# Fitting an antibody to a PadR regulator

A lone tryptophan stands out among the charged, polar and aliphatic side chains of a mostly helical site on the target, a bacterial PadR family transcriptional regulator. The binder is an antibody Fv.

Target sequence: MAEAISTQLKKGVLDLCVLALLDQGDNYAYEIAGALAQAVDMGEGTIYPLMRRLQQDGYVSTYLQESPSGPPRKYYRITPAGQASLSQQKQEWRQFSGAVSRLLGGNDEQV

Starting design: VH: QVQLVQSGAEVKKPGASVKVSCKAFGYTFTISYMHWVRQAPGQGLEWVGWIFAAIGKTNYAQKFQGRVTMTRDTSISTAYMELSRLRSDDTAVYYCARLDLFDDSLDIWGQGTMVTVSS VL: DIQMTQSPSSVSASVGDRVTIACRASESFSDYLNWYQQRPGKAPQLLIYAASYLQSGVPSRFSGSGSGTDFTLTINSLQPEDFATYYCQQARGGTYTFGGGTKLEIK

Computed backbone of the complex, before any changes:
Amino acid sequence: MAEAISTQLKKGVLDLCVLALLDQGDNYAYEIAGALAQAVDMGEGTIYPLMRRLQQDGYVSTYLQESPSGPPRKYYRITPAGQASLSQQKQEWRQFSGAVSRLLGGNDEQV
Amino acid sequence: QVQLVQSGAEVKKPGASVKVSCKAFGYTFTISYMHWVRQAPGQGLEWVGWIFAAIGKTNYAQKFQGRVTMTRDTSISTAYMELSRLRSDDTAVYYCARLDLFDDSLDIWGQGTMVTVSS
Amino acid sequence: DIQMTQSPSSVSASVGDRVTIACRASESFSDYLNWYQQRPGKAPQLLIYAASYLQSGVPSRFSGSGSGTDFTLTINSLQPEDFATYYCQQARGGTYTFGGGTKLEIK
Repeated sequence: MAEAISTQLKKGVLDLCVLALLDQGDNYAYEIAGALAQAVDMGEGTIYPLMRRLQQDGYVSTYLQESPSGPPRKYYRITPAGQASLSQQKQEWRQFSGAVSRLLGGNDEQV
Repeated sequence: QVQLVQSGAEVKKPGASVKVSCKAFGYTFTISYMHWVRQAPGQGLEWVGWIFAAIGKTNYAQKFQGRVTMTRDTSISTAYMELSRLRSDDTAVYYCARLDLFDDSLDIWGQGTMVTVSS
Repeated sequence: DIQMTQSPSSVSASVGDRVTIACRASESFSDYLNWYQQRPGKAPQLLIYAASYLQSGVPSRFSGSGSGTDFTLTINSLQPEDFATYYCQQARGGTYTFGGGTKLEIK
């Protein structure tokens, strides 16, 4: 019911959020998980399956970076295909959310 | 509602440092990027850099690399920009601005902090 | 870094006029160009994002267009409050570059 709808909306937004964060700079999964946990009430254990899907789809790539204080960290980088997907998804989101707002009374007159 | 409030004007001598603060209200500070942009008198806007509040990751314009340090204190939703080894051509209004991550635009700006560097 | 060139650097116009301001990038980018308005003594304000989307509260007399390297801001039927300086801004993958600005003055 309401919980199921929220879950579907969260899944559709999570890919967009991850790509948007990576477009600002490369990150390792712990940083992404921390940021998303604060923003969208995401469990930290859900980030790795999402990242694997994005990698399989060609939207992110990975590399290892040496860490002087610990084990090497796996970093994620948005690919050109990922950037194109991000731009398309942002455009679709703007069109969809704008239409929904107008239909649901997002009219300025309801202030 | 949503707003950014900056610290007051500063007058400094060449060679000194200045630290400007920017306190955020009305939104989730931690999942946001804070940008710093400056404007010398009669001049255009110049991007200085950004800080990602959640983890403190920064990215600085090449011109400022080595002289600027951006930090934040998430407990009080405040970002800071420190510029060292000041020169007279650092005289400018310094703005903080919030990035709208989805639109890649600076949608909320602070009121600006005038920094004057004079001998 | 991508350089942004705005033209003209200033323009003089009357209330009711139509004005077009140009912004050219030094290399093509597939992502966002933003426009800001700055009134004298005030902080800049976001006007248009992603080349053509109006920020909330911006009057419909403002419009943006363009792609690749060439972008325009058009103001139809100028109002007294529109006399300000306008900046374009490129937002490519974590770095940000402003144009030199266009000052719109009353004739």

Every structure and outcome here is computed, not measured. Numbering is sequential along each chain, and the template is the best design so far.

## 1. Heavy-chain K57G and L99Q

What happens with glycine in CDR-H2 and glutamine in CDR-H3? The mutant is predicted to impair binding greatly. Heavy-chain K57 hydrogen-bonds to the backbone of target D26, which glycine has no side chain to reach, while heavy-chain L99 only grazes target Q24. The mutant has no reliable pose, so the cause stays uncertain.

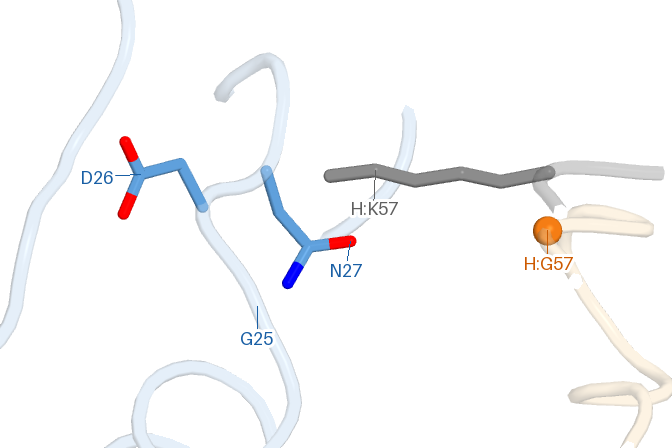
Heavy-chain K57G near target G25, D26 and N27, with the old side chain gray, the new orange and the target blue. Throughout, dashed lines are the polar contacts of just the one model drawn; the discussion ignores those that don't recur across predictions.

## 2. Heavy-chain I31S and light-chain D31E

How does a substitution in each CDR1 fare? The predicted effect is strongly negative. Heavy-chain I31 rests against target A39, and light-chain D31 brushes target S87. Serine may offer too little nonpolar surface, though no dependable structure emerges to confirm this.

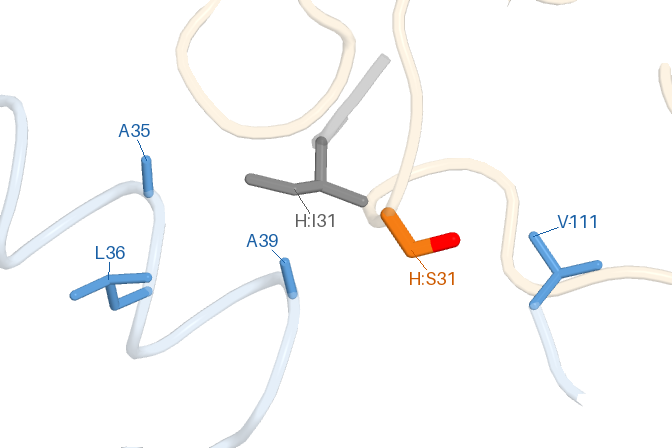
Heavy-chain I31S with target A35, L36 and A39.

## 3. Heavy-chain F52W and D104H, light-chain G94Q

What do larger residues in CDR-H2, H3 and L3 do? Predicted binding is about unchanged, so the template stays. Heavy-chain W52 keeps target L21 but trades A35 for N27. Heavy-chain H104 replaces a like-charge approach to target D23 with a hydrogen bond, giving up a salt bridge to target K90. Light-chain Q94 bonds to the backbone of target Q24. Gains and losses may cancel.

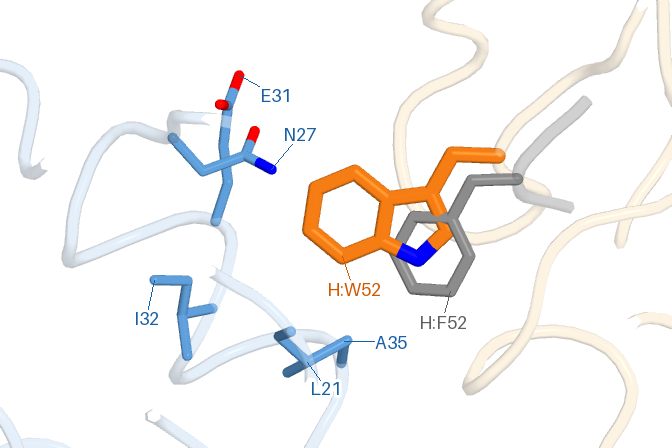
Heavy-chain F52W with target L21, N27 and A35.

## 4. Heavy-chain Y33K and F102K, light-chain G93E

What if CDR-H1, H3 and L3 each gain a charge? Predicted binding falls sharply, with no trustworthy pose. In the template, heavy-chain Y33 lies against target L21 and Q24, and heavy-chain F102 against target L16 and K90. Lysines probably suit these leucines poorly, and light-chain E93 may repel nearby target D23.

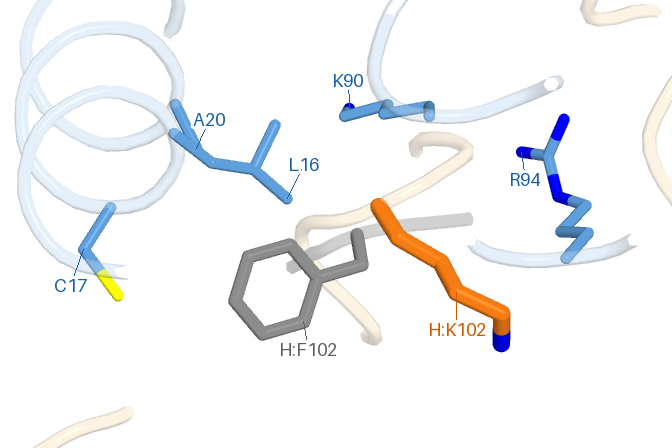
Heavy-chain F102K laid onto the template's pose, with target L16, K90 and R94.

## 5. Heavy-chain I31L and light-chain A91R

What about leucine in CDR-H1 and arginine in CDR-L3? The pair is predicted to improve binding and becomes the template. Heavy-chain L31 keeps the contact with target A39. Light-chain A91 has no steady partner, whereas R91 forms a salt bridge with target D23, bonds to its backbone and leans on target Q24. This long, positive side chain is the likelier contributor, though neither substitution is tested alone.

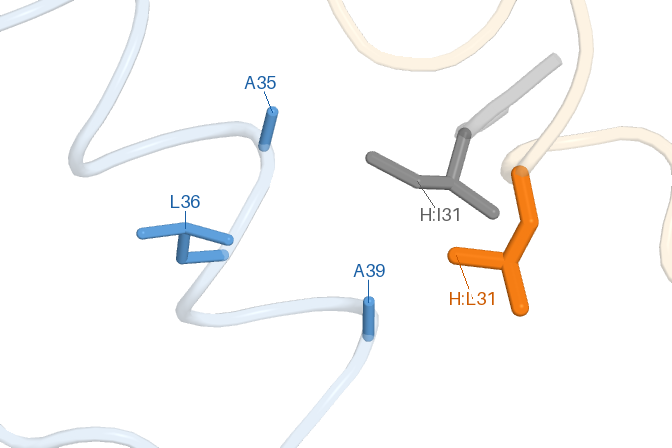
Heavy-chain I31L with target A35, L36 and A39.

## 6. Heavy-chain L99T, F102D and D103Q

How does a more polar CDR-H3 behave? It is predicted to impair binding severely, and cannot be placed with confidence. Heavy-chain L99 makes little contact, but F102 now nestles against target L16 and W93, and heavy-chain D103 pairs with target R94. Removing both the ring and that charge pair plausibly unseats the loop.

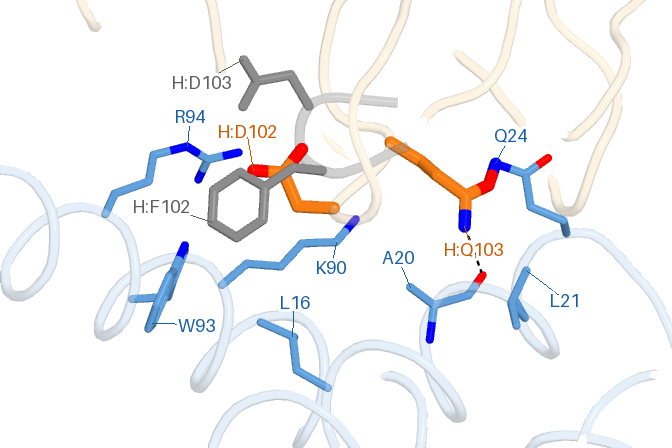
Heavy-chain F102D and D103Q with target L16, K90, W93 and R94.

## 7. Heavy-chain Y33L and light-chain R91G

What follows from smaller residues in CDR-H1 and L3? The predicted effect is very negative, leaving no settled pose. Glycine cannot reproduce the salt bridge from light-chain R91 to target D23, and leucine lacks the flat ring that heavy-chain Y33 sets against target L21 and Q24. Either loss could matter.

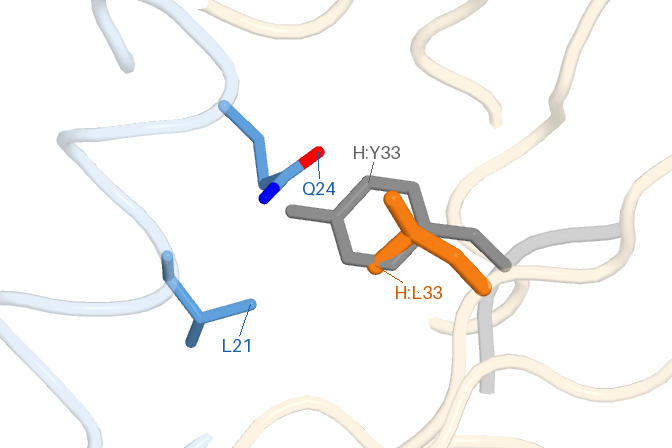
Heavy-chain Y33L with target L21 and Q24.

## 8. Heavy-chain W50N and I55H, light-chain G94E

How do polar substitutions in CDR-H2 and L3 turn out? They are predicted to impair binding greatly. Heavy-chain N50 loses tryptophan's faint contact with target Q24, while heavy-chain H55 keeps target E31 and adds Y28. Light-chain E94 only skims the target. Heavy-chain Y33 also leaves target L21, so the bulky tryptophan may help position its neighbours.

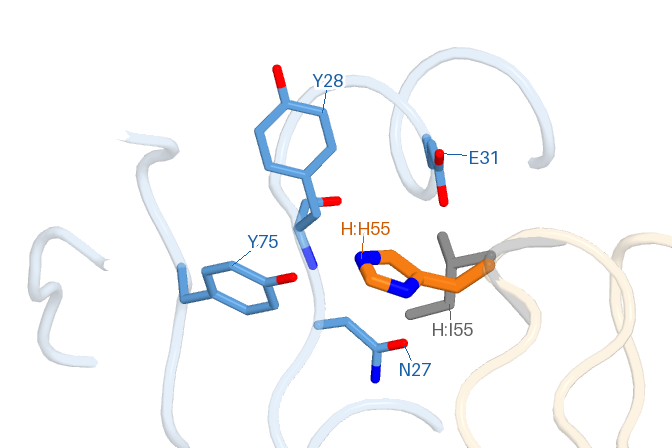
Heavy-chain I55H with target Y28 and E31, the old binder laid onto the new pose.

## 9. Heavy-chain I55T, L101Y and F102Y

What if CDR-H2 takes a threonine and CDR-H3 two tyrosines? Predicted binding drops steeply, and the pose is unresolved. In the template, heavy-chain I55 meets target E31, L101 fits against target A20, L21 and Q24, and F102 against target L16 and W93. The CDR-H3 contacts may leave little room for extra bulk or hydroxyls.

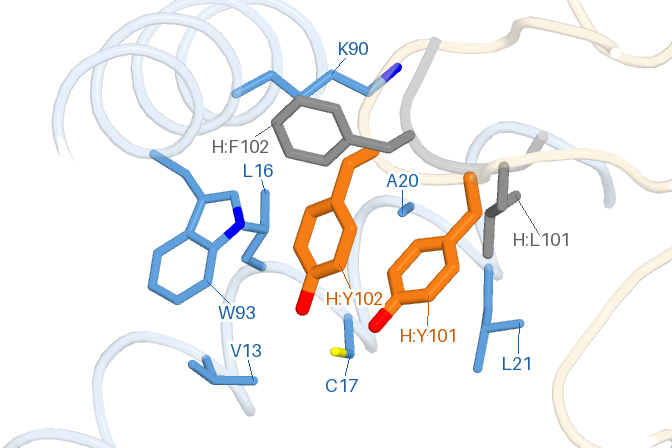
Heavy-chain L101Y and F102Y with target L16, A20, L21 and W93.

## 10. Heavy-chain L99Y, light-chain G94S and Y96N

What comes of adding tyrosine to CDR-H3 while CDR-L3 takes serine and asparagine? The predicted effect is roughly neutral, and the template is kept. Light-chain N96 loses the hydrogen bond to target Q24, but heavy-chain Y99 makes one, perhaps compensating. Light-chain S94, like glycine, hardly reaches the target.

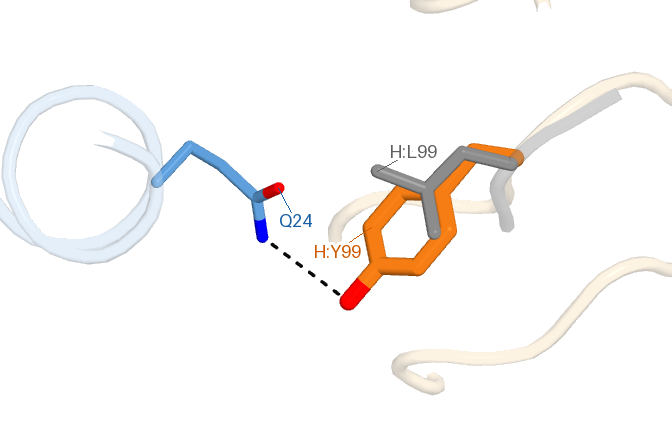
Heavy-chain L99Y with target Q24.

## 11. Heavy-chain L31F and L99R, light-chain S30T

How does added bulk in CDR-H1, H3 and L1 play out? It is predicted to impair binding. Heavy-chain F31 touches target V40 as well as A39, heavy-chain R99 bonds to target Q24, and light-chain T30 finds no steady partner. But the pose shifts: heavy-chain Y33 loses target L21, and heavy-chain L101 loses target A20 and Q24. These losses seem to outweigh the gains.

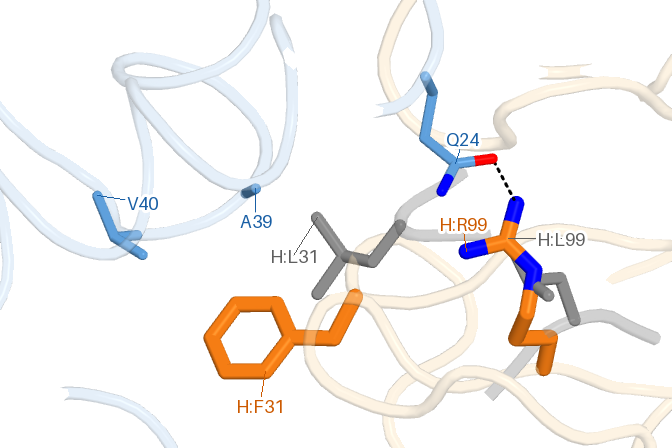
Heavy-chain L31F and L99R with target Q24, A39 and V40.

## 12. Heavy-chain K57N and L99R, light-chain R91L

What if positive charge moves from CDR-H2 and L3 to CDR-H3? The predicted effect is strongly negative, without a credible pose. Both heavy-chain positions make only glancing contacts in the template. Light-chain L91 cannot form a salt bridge with target D23, a plausible cause, though not an isolated one.

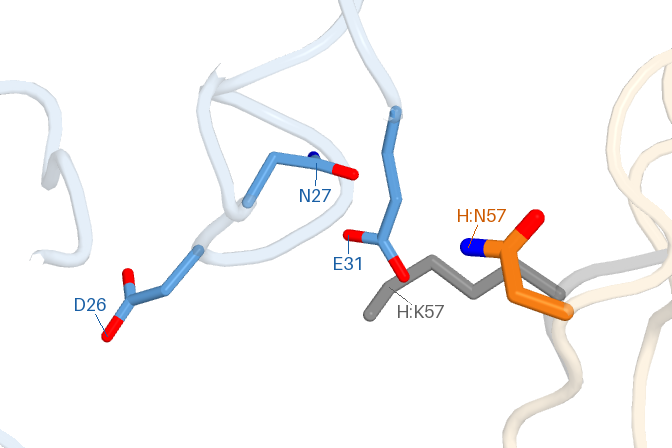
Heavy-chain K57N laid onto the template's pose, with target D26, N27 and E31.

## 13. Heavy-chain F52R and K57R

What do two arginines do in CDR-H2? They are predicted to impair binding severely. Heavy-chain R57 gains a salt bridge with target E31 and a bond to the D26 backbone. Heavy-chain R52 keeps target L21 and bonds to N27, but loses A35. The contacts alone do not explain so large a drop.

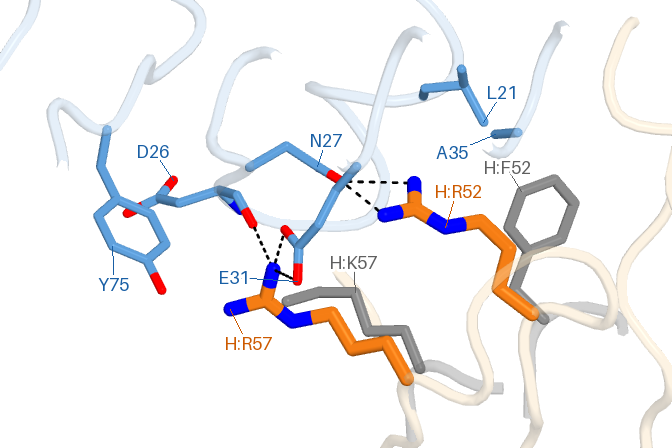
Heavy-chain F52R and K57R with target L21, D26, N27, E31 and A35.

## 14. Heavy-chain I55M and L99N

And methionine in CDR-H2 with asparagine in CDR-H3? The predicted effect is negative. Heavy-chain M55 exchanges target E31 for N27 and I32, while heavy-chain N99 holds no steady contact. Heavy-chain Y33 again loses target L21, and heavy-chain L101 and D104 lose target Q24, suggesting a disturbed central fit.

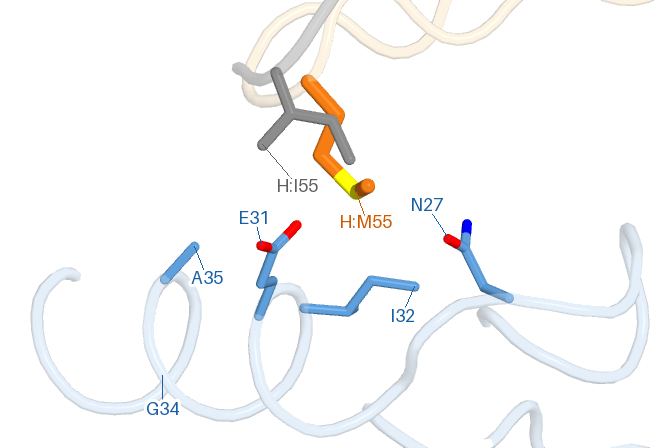
Heavy-chain I55M with target N27, E31 and I32.

## 15. Heavy-chain A53P, light-chain F29Y and Y53K

What of proline in CDR-H2, tyrosine in CDR-L1 and lysine in CDR-L2? Together they are predicted to improve binding, and all are kept. Light-chain Y29 hydrogen-bonds to target Q83, where phenylalanine has no steady contact. Heavy-chain P53 has no partner but may stiffen its loop, as the neighbouring A54 backbone now bonds to target Q38. Light-chain K53 swaps a faint contact with target Q91 for a like-charge approach to target R94, so it may merely be tolerated.

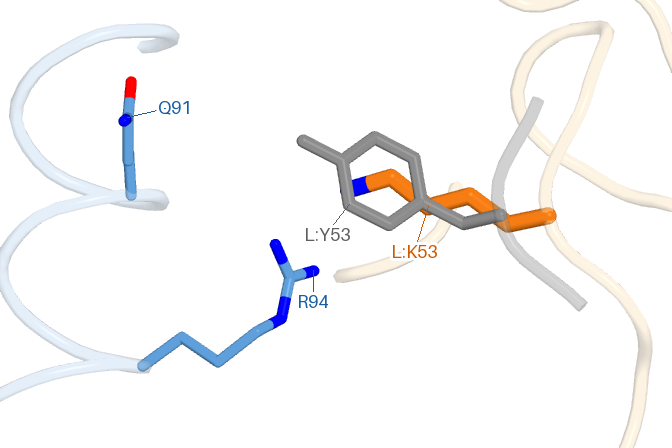
Light-chain Y53K with target Q91 and R94.

## What this target wants

The best design carries heavy-chain I31L and A53P with light-chain F29Y, Y53K and A91R. It is predicted to bind far better than the start, with moderate confidence in the modelled interface.

Final design: VH: QVQLVQSGAEVKKPGASVKVSCKAFGYTFTLSYMHWVRQAPGQGLEWVGWIFPAIGKTNYAQKFQGRVTMTRDTSISTAYMELSRLRSDDTAVYYCARLDLFDDSLDIWGQGTMVTVSS VL: DIQMTQSPSSVSASVGDRVTIACRASESYSDYLNWYQQRPGKAPQLLIYAASKLQSGVPSRFSGSGSGTDFTLTINSLQPEDFATYYCQQRRGGTYTFGGGTKLEIK

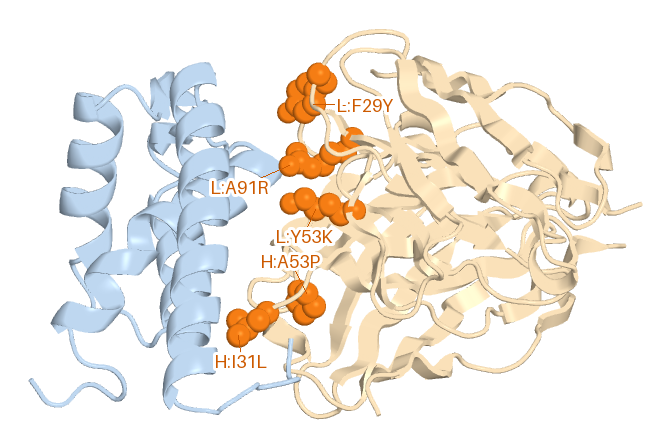
The final complex, with the target pale blue, the binder pale orange and side chains that differ from the start as orange spheres.

The predictions favor a nonpolar and aromatic heavy-chain core: Y33 and F52 against target L21, L101 against target A20 and Q24, and F102 against target W93. An aliphatic residue at heavy-chain 31 suits target A39.

Around that core, they favor complementary charges: light-chain R91 for target D23, heavy-chain K57 for target E31, and heavy-chain D103 for target R94. Light-chain Y29 and Y96 supply hydrogen bonds to target Q83 and Q24, and the heavy-chain A54 backbone serves target Q38.

They disfavor mutants that put charges in place of the core rings, remove light-chain R91 or pull heavy-chain Y33 off target L21, even when new contacts appear elsewhere. Because every mutant combines substitutions, each position's preference remains an inference.